Stepwise replacements in a nanobody against serine acetyltransferase

The target is a bacterial serine acetyltransferase, possibly a single domain of it: MYILRFFYRESSYLFLDSSCSIGKGLFIQQGFSTIVMADLGDNCWINQQVTIGYKDKSGRPKIGNNVRITAGAKVLGNITIGDNVTVGANSVVVKDVPPNCVVVGIPARIIKRDGVTVDEKL

The starting nanobody, numbered sequentially along its chain, is: QVQLQESGGGLVQAGGSLTLSCAVSGLTSDLLLVGWFRQAPGKEREFVAAIIWIVGSTYYTDSVKGRFTISRDNAKNTVFLQMNSLKPEDTAVYYCAAVDLSNDFRLRRADDYDYWGQGTQVTVSS

Here is the predicted structure of the unmutated complex.
Amino acid sequence: MYILRFFYRESSYLFLDSSCSIGKGLFIQQGFSTIVMADLGDNCWINQQVTIGYKDKSGRPKIGNNVRITAGAKVLGNITIGDNVTVGANSVVVKDVPPNCVVVGIPARIIKRDGVTVDEKL
Amino acid sequence: QVQLQESGGGLVQAGGSLTLSCAVSGLTSDLLLVGWFRQAPGKEREFVAAIIWIVGSTYYTDSVKGRFTISRDNAKNTVFLQMNSLKPEDTAVYYCAAVDLSNDFRLRRADDYDYWGQGTQVTVSS
Repeated sequence: MYILRFFYRESSYLFLDSSCSIGKGLFIQQGFSTIVMADLGDNCWINQQVTIGYKDKSGRPKIGNNVRITAGAKVLGNITIGDNVTVGANSVVVKDVPPNCVVVGIPARIIKRDGVTVDEKL
Repeated sequence: QVQLQESGGGLVQAGGSLTLSCAVSGLTSDLLLVGWFRQAPGKEREFVAAIIWIVGSTYYTDSVKGRFTISRDNAKNTVFLQMNSLKPEDTAVYYCAAVDLSNDFRLRRADDYDYWGQGTQVTVSS
């Protein structure tokens, strides 16, 4: 069946766990090297090279609505990402993120909250 | 608790290659960042490279980019540092180090790493 694989070449590097609850309007841009093992709310946006998965036996991430997880980001563990959060490129998030924040870095820190520039640890 | 055991140091000619290994045991969390620091005589420990255990993301100091590669073997619980195109200035004691990602740490700051190996000498001759 190699012709079907050639014409139906999925993003070979995209994995979505079928057991996850995923809301409406999920947009996966460039699903290259991307793993999603998390519950997602509505209208989320996931770029390439993103990993959202289990940290340990205690569970997997829960992602709110209108969350953007940008290229290369890692969101790990039994954590909650609030609504309207943006996770910056190549960031590593292993703690809960309040709503309406932009987080970046390794480990991730809050650089914007409710539209205001800040510098806060998670 | 996490324990780190290095191996693979030695003497090598400039331009040569060497592979360091760091055996990792006692893992209680998948959130481990494992890395390499080096200490040349009379200098402080300096960050070389790191890898996130569970997802494989890698980080390098500028002076080793393109020459060194950090990797992990899941089956053997081992982190490797492949060092190519070695230079005399790479001569140092190389230490494997680790920290939990949930800690408040800075990637390049040795004092923020909680677990350390014993060190292995790498000597690069002219």

All structures and binding outcomes here are computational predictions, and none has been measured.

Step 1 applies p.Val55Asp to CDR2 of the starting design, the first reference, and is expected to reduce affinity. The binder's Val55 rests against target Lys74 and Leu76, whereas the aspartate variant cannot be placed reliably. Despite the nearby lysine, this spot probably suits a nonpolar group better than a carboxylate, which is costly to strip of water.

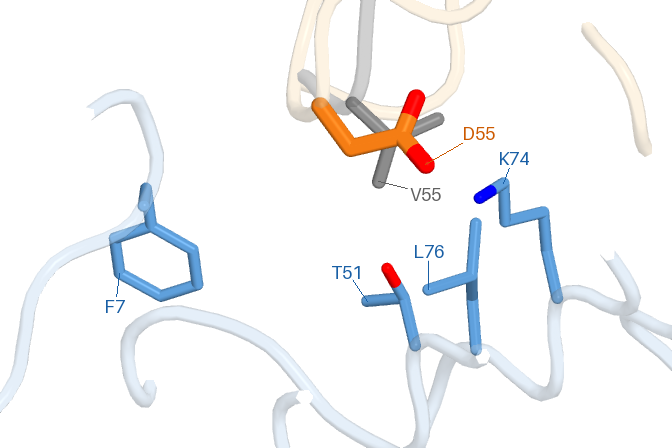
Binder p.Val55Asp near target Lys74 and Leu76, with the old side chain gray, the new one orange and target residues blue. Here and below, any dashes link polar atoms that lie close in one sampled model; the text goes by what most predictions agree on, which may be fewer bonds.

Step 2, p.Asp30Trp/p.Asp114Glu, is predicted to stabilize the complex and becomes the reference. Binder position 30 in CDR1 only grazes target Lys55 with either side chain, and position 114 in CDR3 makes no lasting contact. Elsewhere, binder Asp104 gains a salt bridge to target Arg109. The benefit may be indirect, and neither replacement can be credited alone.

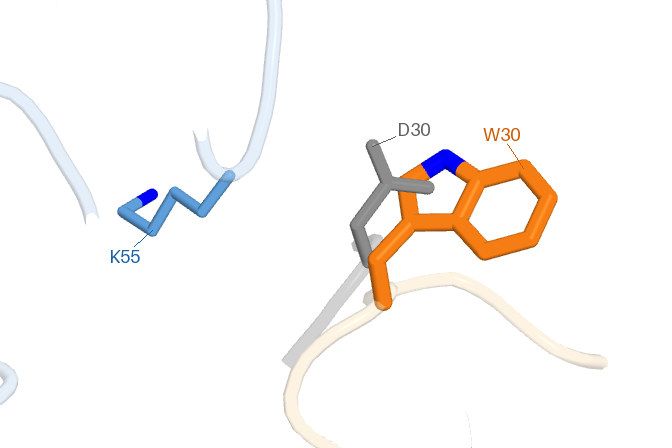
Binder p.Asp30Trp beside target Lys55.

With p.Leu31Ile/p.Phe105Val in step 3, the nanobody is much less likely to bind, by the model. Ile31 keeps the leucine's contacts with target Lys55 and Val94. In CDR3, however, Val105 hardly reaches target Ile106 and Pro107, which the phenylalanine ring covers, and binder Leu101 leaves target Val94. New contacts from binder Asp104 to target Lys121 and binder Leu107 to target Ile106 apparently cannot make up for the lost packing.

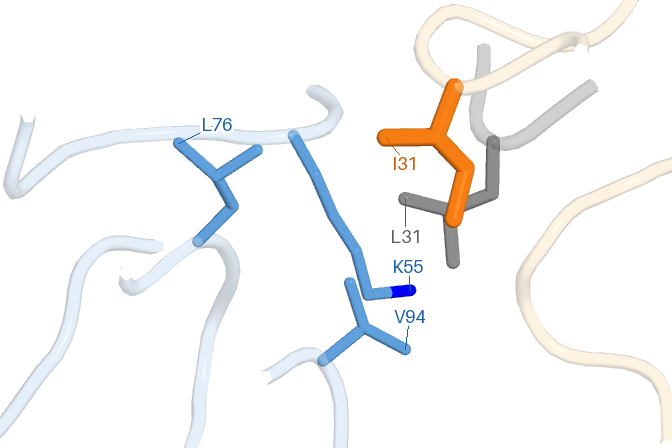
Binder p.Leu31Ile with target Lys55, Leu76 and Val94.

Step 4 makes p.Ile54Leu in CDR2, which is expected to enhance affinity and is carried forward. The isoleucine lies against target Lys55, while the leucine also reaches target Leu76. Moving the branch point one carbon outward seems to give a better nonpolar fit at the same size.

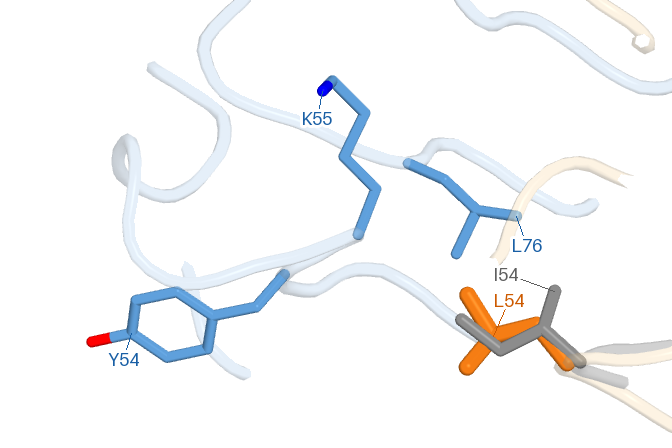
Binder p.Ile54Leu with target Tyr54, Lys55 and Leu76.

In step 5, p.Asp104Val/p.Phe105Tyr is predicted to destabilize the complex severely. In the reference, binder Asp104 pairs with target Arg109 and leans on Lys121, and Phe105 covers target Ile106 and Pro107. The variant has no dependable binding mode. Removing a charge partner or bringing a hydroxyl to a nonpolar patch could each be responsible.

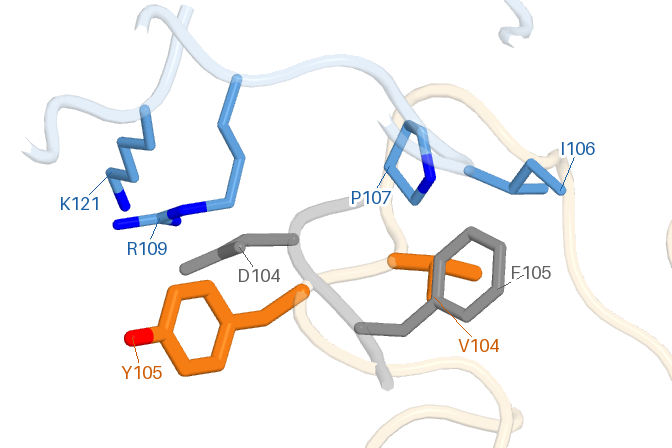
Binder p.Asp104Val/p.Phe105Tyr with target Ile106, Pro107, Arg109 and Lys121.

A large drop in affinity is expected from step 6, p.Leu54Arg/p.Phe105Trp. Binder Leu54 ordinarily meets target Lys55 and Leu76, and Phe105 meets target Ile106 and Pro107, but the model finds no convincing placement for the variant. Arginine may be repelled by the lysine, and tryptophan may be too bulky for its patch.

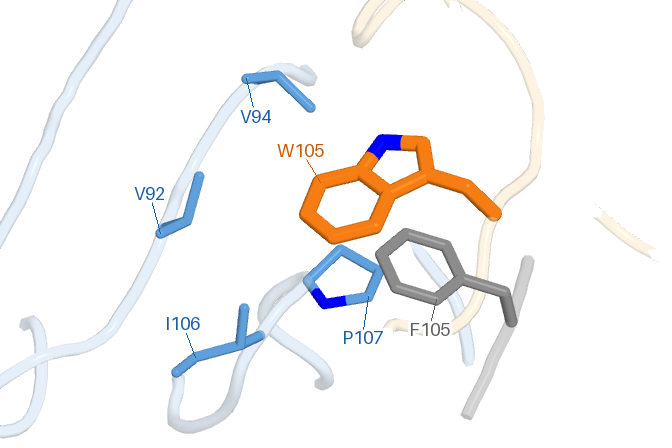
Binder p.Phe105Trp with target Val92, Val94, Ile106 and Pro107.

Step 7 introduces p.Ser102Asp in CDR3 and leaves the nanobody less likely to bind, by the model. The aspartate keeps the serine's backbone hydrogen bond to target Lys95 and adds a salt bridge to target Lys55, while binder Trp30 picks up target Arg5. However, binder Leu54 loses target Leu76 and binder Leu101 loses target Val94. In this setting, the new charge pair seems not to repay the lost packing.

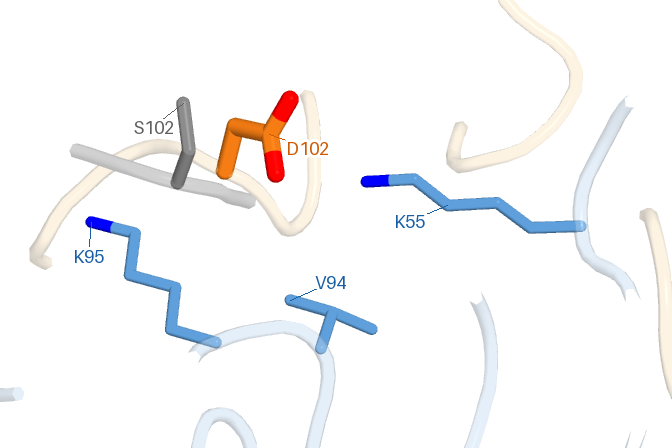
Binder p.Ser102Asp with target Lys55, Val94 and Lys95.

Step 8, p.Tyr59Leu/p.Ser102Arg, is predicted to destabilize the complex greatly. Leu59 in CDR2 sits on target Ile106 as the tyrosine does. Arg102 retains the backbone bond to target Lys95 and touches Val94, and binder Arg106 pairs with target Asp119. Yet binder Leu31 and Leu54 let go of target Lys55 and Leu76, respectively. A long cation among lysines is a plausible cause, though it is not tested alone.

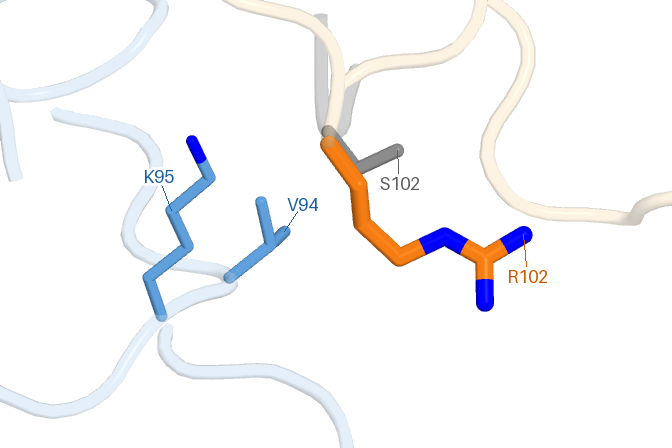
Binder p.Ser102Arg with target Val94 and Lys95.

For step 9, p.Asn103Pro is expected to reduce affinity sharply. Binder Asn103 only brushes target Pro107, yet the proline variant has no trustworthy docked position. So small a contact does not explain the loss. Proline restricts the backbone and lacks an amide hydrogen, so it may distort the CDR3 stretch that presents the neighboring contact residues.

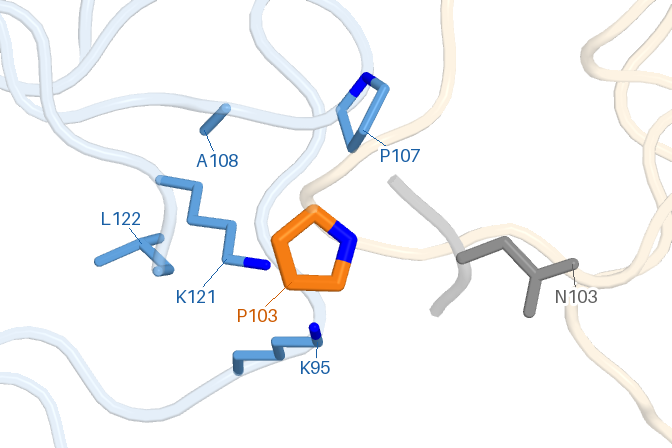
Binder p.Asn103Pro laid onto the reference pose, near target Lys95, Pro107 and Lys121.

Step 10 tries p.Tyr59Ile, with predicted affinity essentially unchanged, and the reference stays. Isoleucine takes over the tyrosine's contact with target Ile106, and binder Arg106 forms a salt bridge to target Asp119. The ring and hydroxyl at binder position 59 therefore appear dispensable.

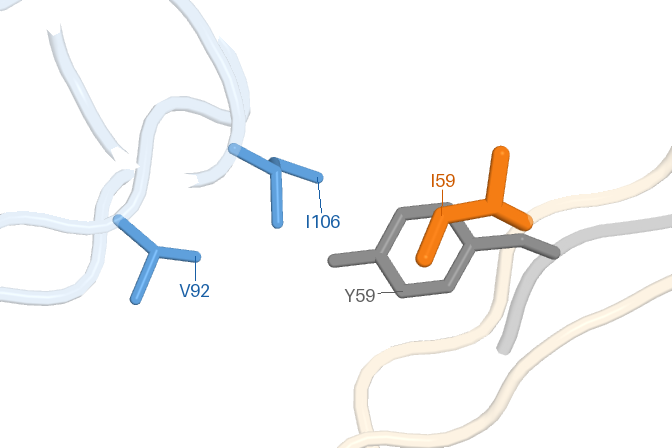
Binder p.Tyr59Ile with target Val92 and Ile106.

After p.Leu31Tyr/p.Leu101Tyr in step 11, the nanobody is far less likely to bind, by the model. In the current reference, binder Leu31 nestles against target Lys55, Leu76 and Val94, and Leu101 also contacts Val94. The double tyrosine variant cannot be positioned with confidence. Two large, polar-tipped rings may overcrowd this shared surface, but their separate effects are unknown.

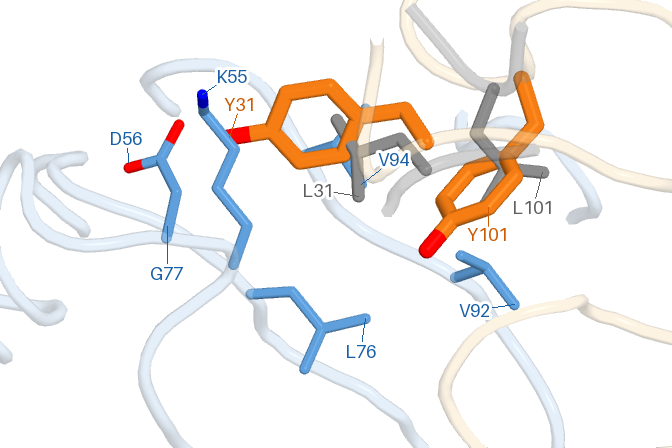
Binder p.Leu31Tyr/p.Leu101Tyr laid onto the reference pose, near target Lys55, Leu76, Val92 and Val94.

Step 12, p.Leu31Val, is predicted to destabilize the complex. Valine keeps the contact with target Lys55 but gives up Leu76 and Val94. It is as nonpolar in character as leucine, so its shorter reach is the likely problem.

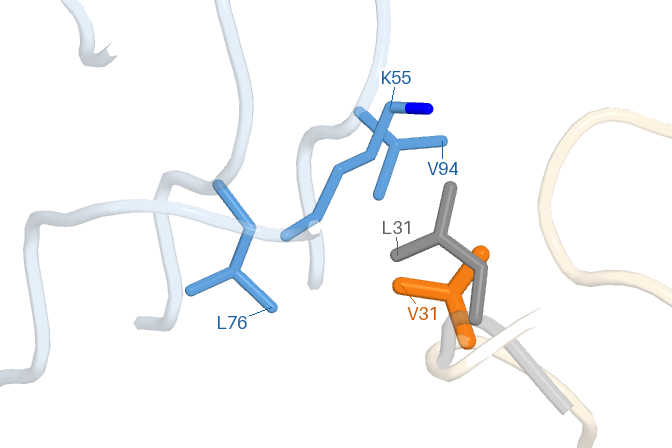
Binder p.Leu31Val with target Lys55, Leu76 and Val94.

Step 13 combines p.Leu31Phe/p.Ser102Asp, is expected to leave affinity about the same, and is not retained. Phe31 preserves the leucine's contacts with target Lys55, Leu76 and Val94. Asp102 again bridges to target Lys55 and holds the backbone bond to Lys95, while binder Leu101 again loses target Val94. Since the aspartate alone is unfavorable, phenylalanine seems to offset its cost, and an aromatic ring can evidently be accommodated at position 31.

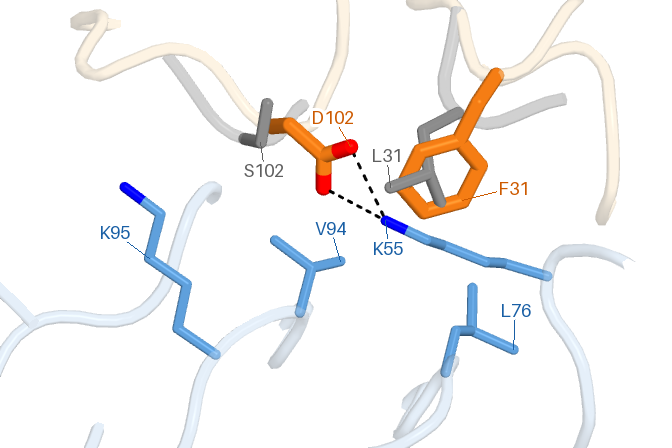
Binder p.Leu31Phe/p.Ser102Asp with target Lys55, Leu76, Val94 and Lys95.

In step 14, p.Phe105Trp alone is predicted to destabilize the complex strongly. The larger ring adds target Val92 to the contacts with Ile106 and Pro107, but the nanobody shifts. Binder Leu31 loses target Lys55 and Val94, and binder Leu54 trades target Leu76 for Tyr54. Binder Asp104 gains salt bridges to target Lys95 and Lys121, without rescuing the design. The extra bulk probably pushes the other loops out of register, and could by itself account for step 6.

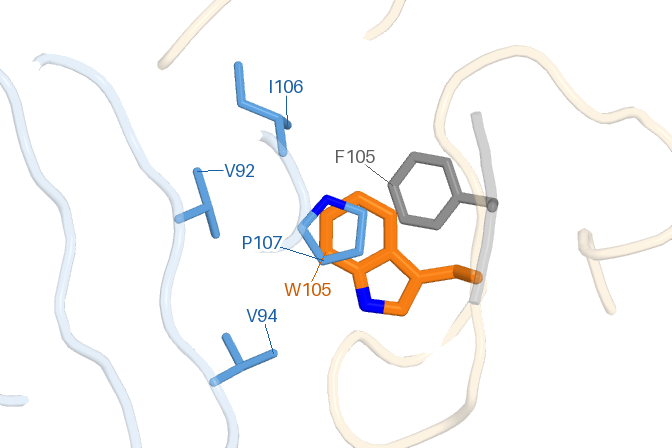
Binder p.Phe105Trp with target Val92, Val94, Ile106 and Pro107.

With p.Leu31Ile alone in step 15, the nanobody is about as likely to bind as the reference, by the model, so leucine stays. Isoleucine holds target Lys55 and Val94 but not Leu76, suggesting that this last contact is optional. The result also points to p.Phe105Val as the main liability in step 3, although that step uses an earlier reference.

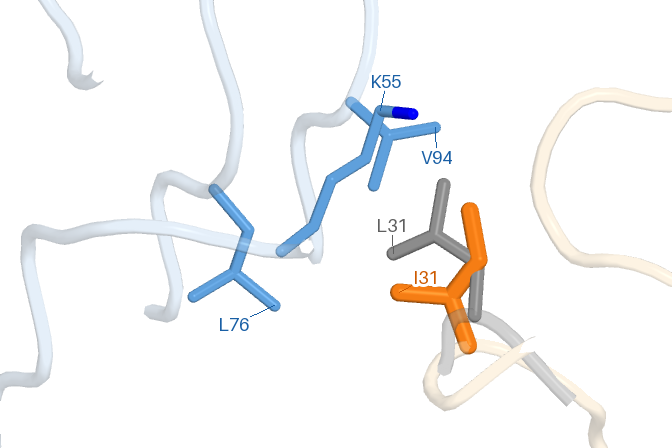
Binder p.Leu31Ile with target Lys55, Leu76 and Val94.

Step 16, p.Tyr59Val/p.Ser102Asp, is expected to enhance affinity and becomes the reference. Val59 only skims target Ile106, while Asp102 bridges to target Lys55 and keeps the backbone bond to Lys95. Binder Asp104 and Arg106 gain salt bridges to target Lys121 and Asp119, respectively. Binder Leu54 loses target Leu76, but unlike in steps 7 and 13, binder Leu101 stays on target Val94. A smaller residue 59 may let CDR3 settle so that charge pairing and packing coexist, although valine is never tested alone.

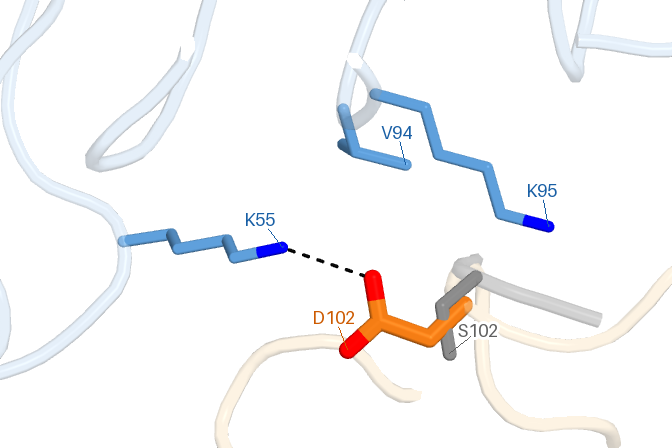
Binder p.Ser102Asp with target Lys55, Val94 and Lys95.

The best design overall carries p.Asp30Trp/p.Ile54Leu/p.Tyr59Val/p.Ser102Asp/p.Asp114Glu. It is predicted to bind far better than the start, with moderate confidence in the modelled interface. Its sequence is: QVQLQESGGGLVQAGGSLTLSCAVSGLTSWLLLVGWFRQAPGKEREFVAAIIWLVGSTVYTDSVKGRFTISRDNAKNTVFLQMNSLKPEDTAVYYCAAVDLDNDFRLRRADDYEYWGQGTQVTVSS

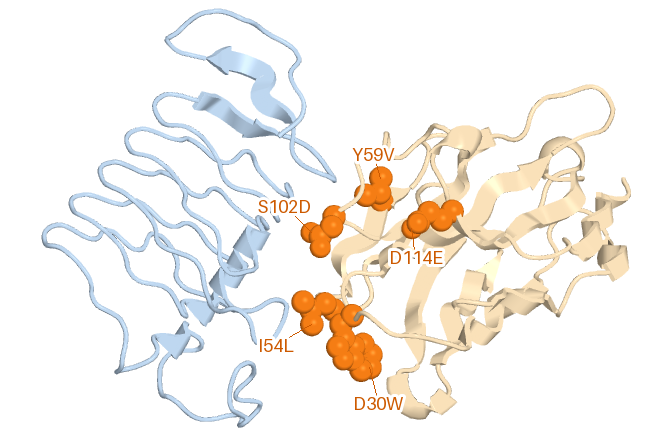
The final complex, with the target pale blue, the binder pale orange and side chains that differ from the start as orange spheres.

Against this target, the predictions favor well-fitted nonpolar side chains bordered by charge pairs. Binder Phe105 belongs on target Pro107, Leu101 on Val94, Ile52 on Val92 and Ile106, and Val55 on Lys74 and Leu76. Binder positions 31 and 54 lie against target Lys55. Leucine is preferred to isoleucine at 54, while 31 accepts leucine, isoleucine or, alongside Asp102, phenylalanine. Position 59 does not need a ring.

Among polar contacts, the predictions favor keeping the backbone bond from binder residue 102 to target Lys95, with binder Asp104 facing target Lys121 or Arg109 and binder Arg106 facing target Asp119. Asp102 pairs with target Lys55 but brings a predicted gain only together with Val59. The predictions disfavor aspartate at binder position 55, valine at 31, proline at 103 and tryptophan at 105. Arginine at 54 or 102, tyrosine at 31, 101 or 105, and valine at 104 or 105 also fare poorly, though only in combinations. An added salt bridge is no assurance of better predicted binding when nonpolar packing is lost with it.